Minibinder variants against a Flavobacteriaceae regulator of ribonuclease activity B domain

An aspartate on one of the target's strands stands out at this site, with a loop and a helix of the starting binder converging on it. The target is a regulator of ribonuclease activity B domain-containing protein from Flavobacteriaceae, and the binder has 76 residues. All structures and binding effects described here are computed, not measured.

Target sequence: MNSNLENIENIFKQMSKDNWDINNELKWEFTFFDKRKSKLKKIASHLKKEYKFNTKEIEKSELGDWKLEVFKKEILNPNELHQINLKLNHLANSIGIELFDGWSVEKINDF

Starting binder: MRERYYQANSSPERLLERLRESGFYFPFPSTGDLESNEIYIILTGEEPVYVLVTYTSDGFFVAYVSDDLEKLLRRR

Co-folded model of the target and the binder:
Amino acid sequence: MNSNLENIENIFKQMSKDNWDINNELKWEFTFFDKRKSKLKKIASHLKKEYKFNTKEIEKSELGDWKLEVFKKEILNPNELHQINLKLNHLANSIGIELFDGWSVEKINDF
Amino acid sequence: MRERYYQANSSPERLLERLRESGFYFPFPSTGDLESNEIYIILTGEEPVYVLVTYTSDGFFVAYVSDDLEKLLRRR
Repeated sequence: MNSNLENIENIFKQMSKDNWDINNELKWEFTFFDKRKSKLKKIASHLKKEYKFNTKEIEKSELGDWKLEVFKKEILNPNELHQINLKLNHLANSIGIELFDGWSVEKINDF
Repeated sequence: MRERYYQANSSPERLLERLRESGFYFPFPSTGDLESNEIYIILTGEEPVYVLVTYTSDGFFVAYVSDDLEKLLRRR
């Protein structure tokens, strides 16, 4: 539902133009929102156990519901990111989570 | 250099929240004023950081955060 491969391909092309090393690990983050903290606890547990995501503390959002962020250090190509987004959206829907809000990416820095 | 890309599926308010949680303070008084193809300055102490937001044709929001203003200007 909320993923477009062509859009992701364009972002990866721009990352390369900005001299990102897209063939090396990056930190990928994915965000969920829901009125019910318990639903977010459920998906967090599943993603940690089955997909090896790191999960952040579930916290109250600025709009008054709850927010979960999960992240993973990984090498992804556009199709792999697209498939992750489709999977996370479907999983959110199956659990009854109101919003899978997408992703972000940043470089992994040395100390 | 702190560069990030964001894709948000829902709304400018959600995108601004995610930017603030990443440490990018957005100094404007209203979250509803986020405009496509505008560059915003985020004051993070001694160095400014810039954000370019675009809306995709399929309704997503993409934000590119960089400390290099010329990269963002070329993209507009």

That aspartate is target D101, met by binder N9, S10 and R18. Beside it, the binder's first strand pairs with target W103 and V105. The binder's first helix lies over target F33 and a charged stretch from E62 to K67, while its later strands and second helix face the target helix bearing I11, Q14 and D18. Each variant is built on the best design so far, the incumbent, and compared with it.

Variant 1. With S10A/R14N/F60I, predicted binding is much weaker. No reliable bound arrangement emerges, so only the old contacts can guide interpretation. Alanine lacks the hydroxyl that loop residue S10 offers target D101. Asparagine cannot reproduce the salt bridge from helix residue R14 to target D65, and isoleucine removes a ring resting against target N2 and S3. Any of these could contribute.

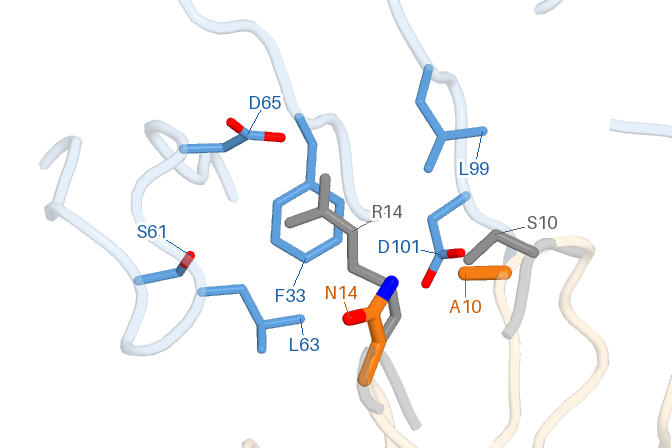
R14N and S10A near target F33, L63, D65, L99 and D101, with old side chains in gray, new ones in orange and target residues in blue. Dashes in these pictures mark polar contacts in a single prediction; the text goes by what most predictions agree on, which may be fewer bonds.

Variant 2. N9H/R14L/E21M is computed to be strongly unfavorable, and the binder's placement is uncertain. In the incumbent, loop residue N9 hydrogen-bonds to target F100 and D101, while R14 and E21 form salt bridges with target D65 and K67. The variant enlarges the loop residue and makes both helix positions hydrophobic, plausibly a poor match for this polar surface. The effects cannot be separated.

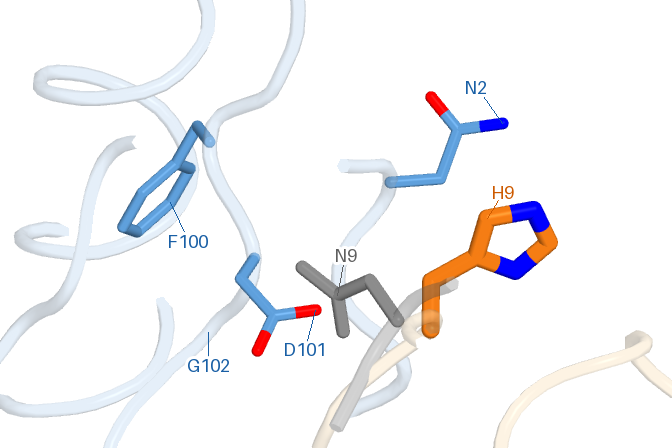
N9H with target N2, F100, D101 and G102.

Variant 3. Predicted binding is weaker with R4H/A8M/F60L. On the first strand, histidine still touches target E106 but loses the arginine's salt bridge, and M8 only grazes target D101 and G102. L60 gives up most of the phenylalanine's contact with the target's N-terminus. Binder N9 and R18 also lose hydrogen bonds to D101, so there are several possible causes.

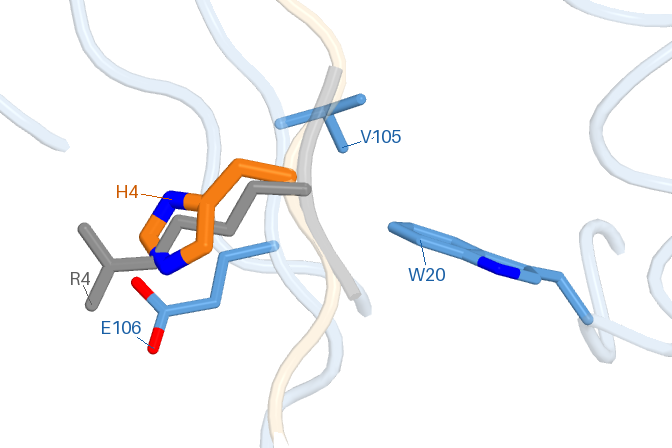
R4H with target W20, V105 and E106.

Variant 4. N9D/E17N/R18I makes predicted binding much weaker. The complex is too uncertain to read new contacts from. Chemically, the variant puts a negative charge beside target D101 while removing R18, its salt-bridge partner, which may leave repulsion where there was attraction. E17N also removes a salt bridge to target K67, and no single change can be blamed.

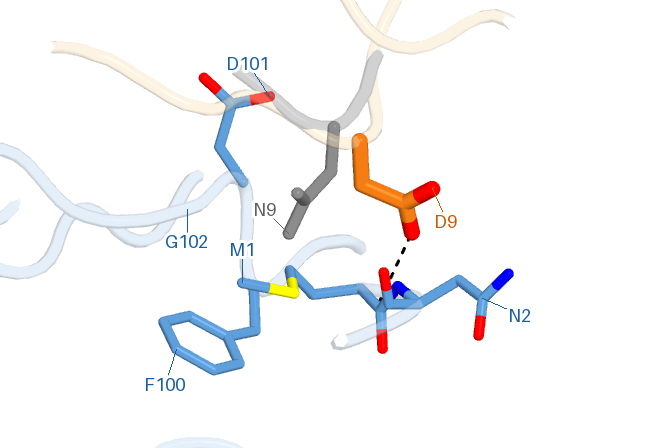
N9D with target M1, N2, F100, D101 and G102.

Variant 5. F60L on its own is computed to be unfavorable. Phenylalanine on the fourth strand lies against target N2 and S3, whereas leucine just brushes N2. A new salt bridge from binder R2 to target E106 does not compensate. The broad ring probably covers this end of the target better, and its loss may account for some or all of the result in variant 3.

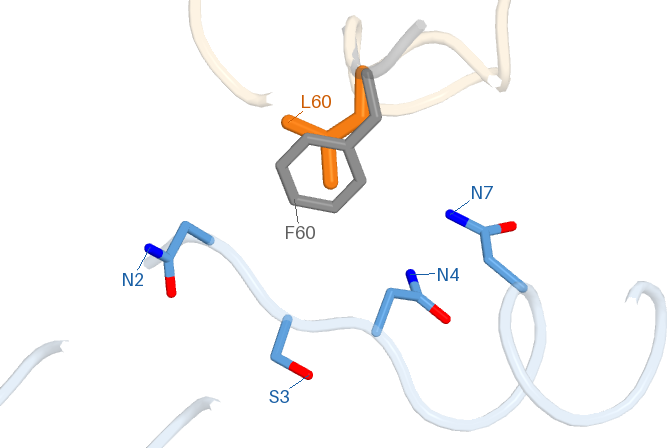
F60L with target N2, S3, N4 and N7.

Variant 6. With M1S, predicted binding is much stronger. The binder's first residue had no persistent target contact, and serine only skims target K107 and D110. Elsewhere, binder R74 gains a salt bridge to target D18 and binder E3 no longer sits near that like charge, although binder K71 now approaches the positive K107. These shifts do not clearly explain so large a gain. This variant becomes the incumbent.

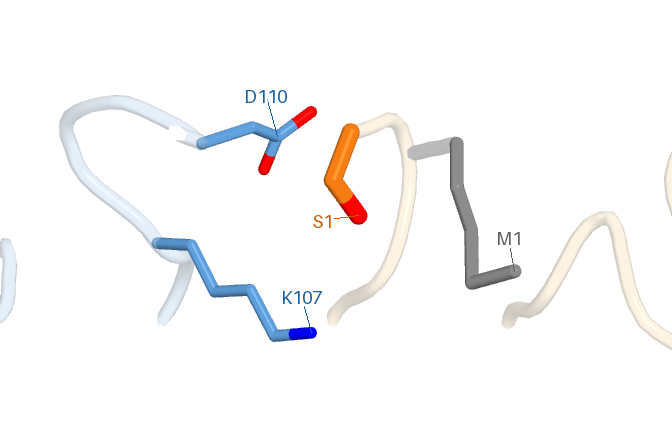
M1S with target K107 and D110.

Variant 7. Predicted binding is much weaker for E3V/Y5Q/N9L, and no dependable docking is found. Valine cannot keep the salt bridge from binder E3 to target K107. Glutamine puts a polar amide where Y5 meets the hydrophobic patch of target I11, M15, W20 and V105. Leucine removes the amide from N9, which hydrogen-bonds to the backbone of target N2 and F100. Each is a plausible mismatch.

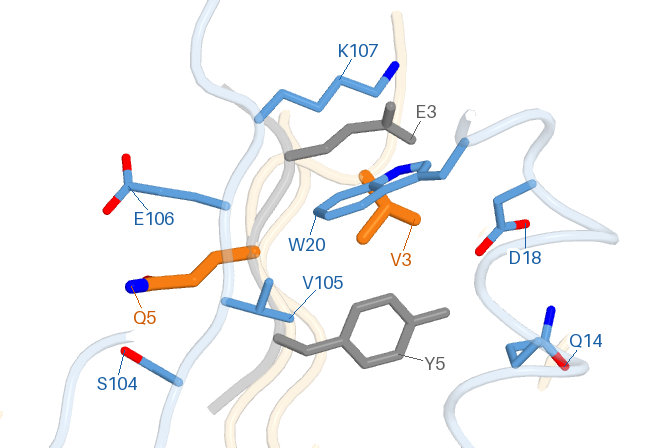
Y5Q and E3V with target Q14, D18, W20, S104, V105, E106 and K107.

Variant 8. Y5I/Y6F/R75K is computed to be favorable. Isoleucine keeps the hydrophobic patch and the backbone pairing with target V105, and its branched side chain generally suits a strand. F6 lies against target S104 as tyrosine did. Hydrogen bonds from binder Y5 and Y64 to target D18 disappear, but K75, on the second helix, forms a salt bridge with it, and Y64 now contacts target Q14. The credit belongs to the set, and all three changes carry forward in the new incumbent.

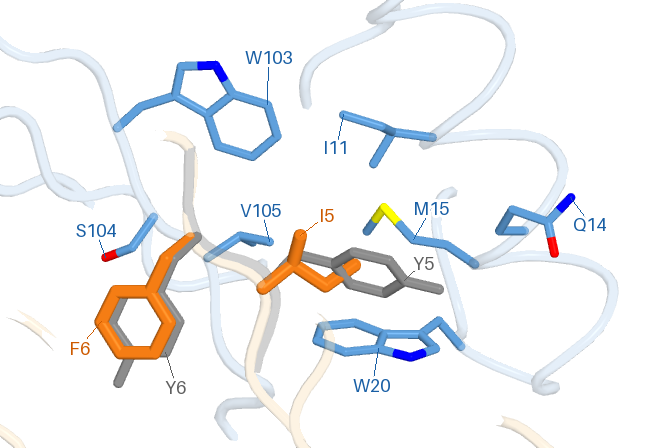
Y5I and Y6F with target I11, Q14, M15, W20, W103, S104 and V105.

Variant 9. Q7Y gives weaker predicted binding. Tyrosine preserves the backbone pairing with target W103 and adds contact with target M1 and I11, but loses glutamine's additional hydrogen bond to W103. Nearby, binder N9 loses hydrogen bonds to target F100 and D101. The larger ring may disturb the adjoining loop at a cost that outweighs its extra contact.

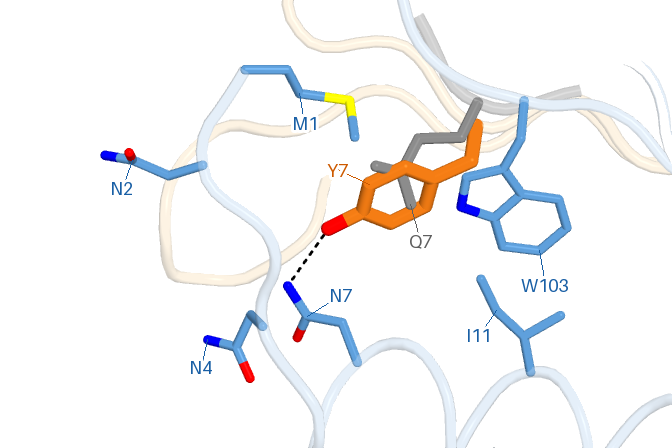
Q7Y with target M1, N2, N4, N7, I11 and W103.

Variant 10. The computed effect of Q7E/R18Y/K75Q is strongly unfavorable. E7 keeps its bonds to target W103 but not to target N7. Y18 makes no lasting contact, giving up arginine's salt bridge to target D101 and hydrogen bonds to the D101 and W103 backbone. Q75 loses the salt bridge to target D18, and binder N9 loosens its hold. Removing positive partners from both aspartates is a likely cause, though it is not isolated.

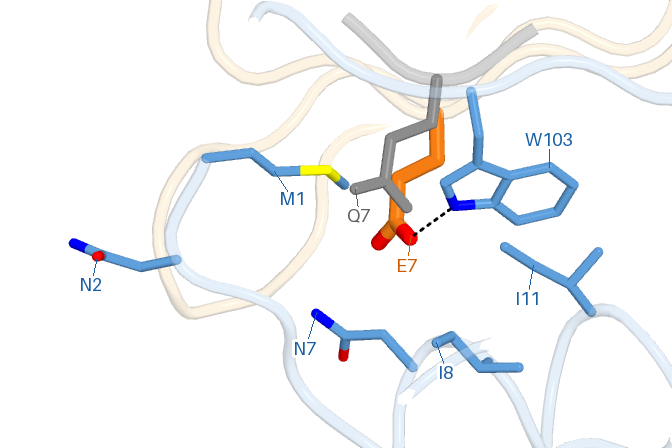
Q7E with target M1, N2, N7, I8, I11 and W103.

Variant 11. Predicted binding is essentially unchanged by E17A. Alanine still touches target E62 but no longer reaches target F33 or S61. The hydrogen bond to the E62 backbone passes to binder E21, one helical turn away, which may explain the tolerance. The incumbent keeps E17.

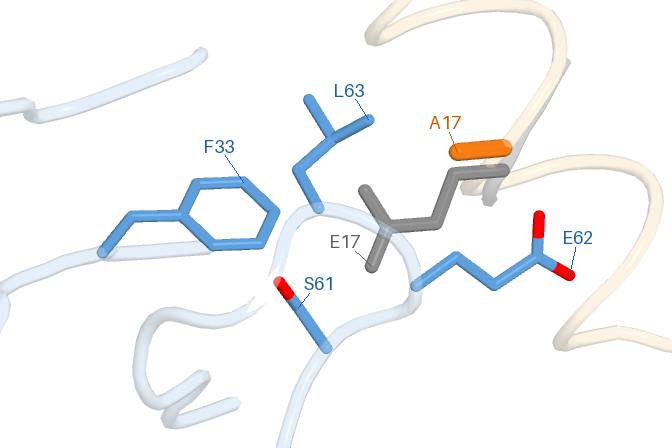
E17A with target F33, S61, E62 and L63.

Variant 12. A8S is computed to be about neutral. Serine turns a glancing contact with target D101 into a hydrogen bond, while binder N9 and R18 each give up a bond to that residue. The hydroxyl appears to redistribute bonding around an already well-attended aspartate. The change is not kept.

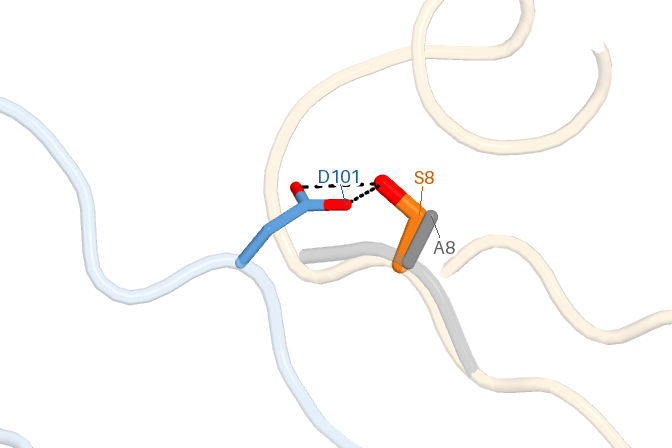
A8S with target D101.

Variant 13. With E17R, predicted binding stays about the same. Arginine forms a salt bridge with target E62 but loses contact with target F33 and S61, and binder E21 again takes over the backbone hydrogen bond. Since glutamate, alanine and arginine perform alike, charge here seems to matter little. The incumbent stands.

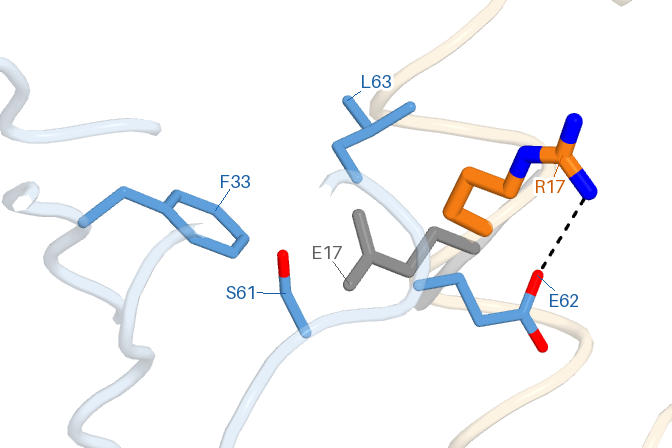
E17R with target F33, S61, E62 and L63.

Variant 14. Q7Y/E17A/T56L is computed to be unfavorable. L56, on the third strand, touches target N7 as threonine did, and A17 retains only target E62. With tyrosine at position 7, binder N9 again loses bonds to target F100 and D101. Q7Y is the likeliest cause, given variants 9 and 11, while the effect of T56L remains unresolved.

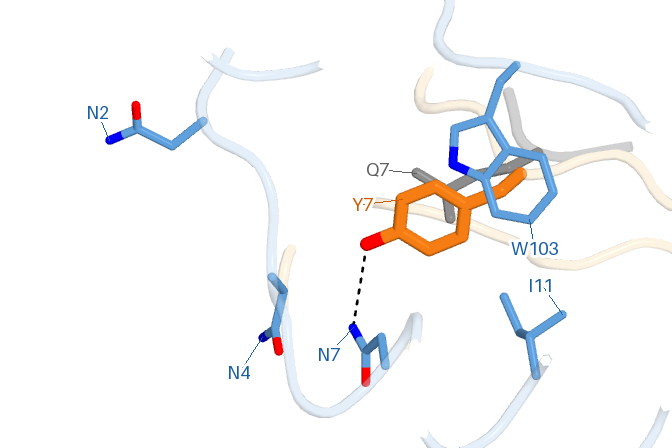
Q7Y with target N2, N4, N7, I11 and W103.

Variant 15. E21A leaves predicted binding much as it was. Alanine loses the salt bridge to target K67, but also removes a negative charge close to target E62. The lost attraction and relieved repulsion may roughly cancel. E21 stays in the incumbent.

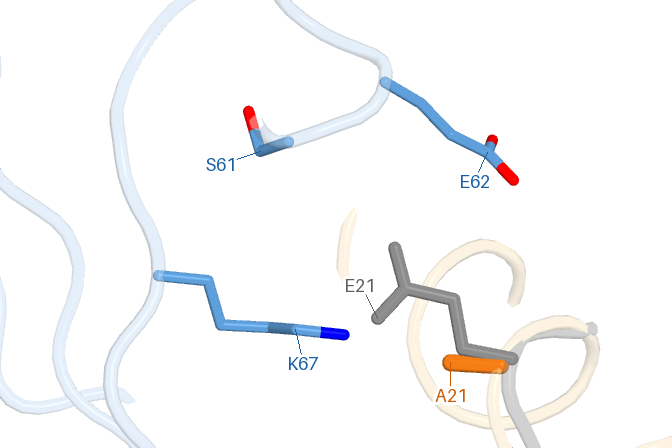
E21A with target S61, E62 and K67.

Variant 16. Predicted binding is weaker with F6S. Serine hydrogen-bonds to target S104, where the ring previously lay against it. Binder R18 gains hydrogen bonds and E17 a salt bridge, while Y64 loses contact with target Q14. The added polar bonds apparently cannot replace the aromatic surface, which may also help support the binder's strand.

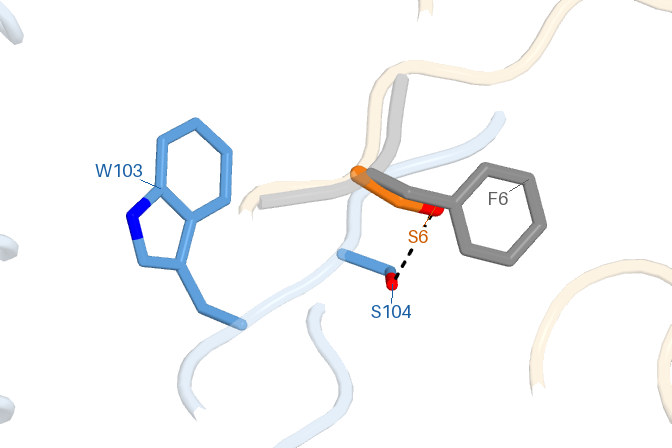
F6S with target W103 and S104.

The best design overall is variant 8, which carries M1S/Y5I/Y6F/R75K relative to the start. Its predicted binding is much stronger than that of the starting binder, and its interface is modelled with confidence.

Final binder: SRERIFQANSSPERLLERLRESGFYFPFPSTGDLESNEIYIILTGEEPVYVLVTYTSDGFFVAYVSDDLEKLLRKR

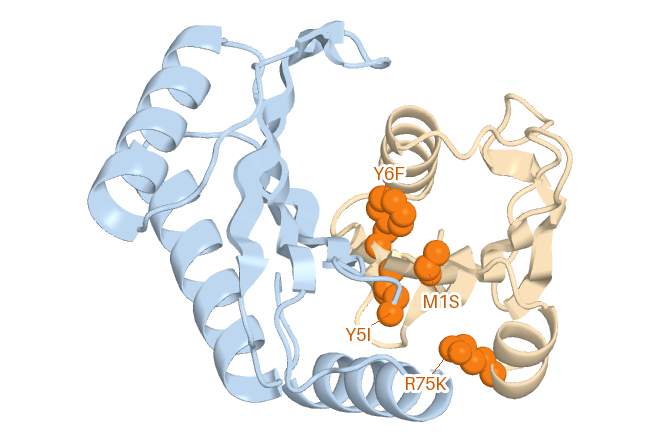
The whole final complex, with the target in pale blue, the binder in pale orange and side chains that differ from the start as orange spheres.

The predictions favor a binder strand paired with target W103 and V105. Binder position 5 suits a hydrophobic side chain, such as isoleucine, against target I11, M15 and W20. Position 6 favors an aromatic ring over serine, and position 7 glutamine over tyrosine. At position 60, phenylalanine is preferred to leucine against the target's N-terminus, and serine is strongly favored over methionine at binder position 1, for unclear reasons.

The predictions also favor keeping polar N9 and S10 and positive R18 around target D101, with R14 facing target D65 and R74 and K75 facing target D18. Support for these positions comes from modelled contacts and combined changes, so their individual weights are unknown. Positions 8, 17 and 21 tolerate the single changes tried, and a new hydrogen bond or salt bridge there brings no clear predicted gain. The things to avoid are shrinking the aromatic side chains at 6 and 60, crowding position 7, and stripping polar or positive partners from the target's aspartates.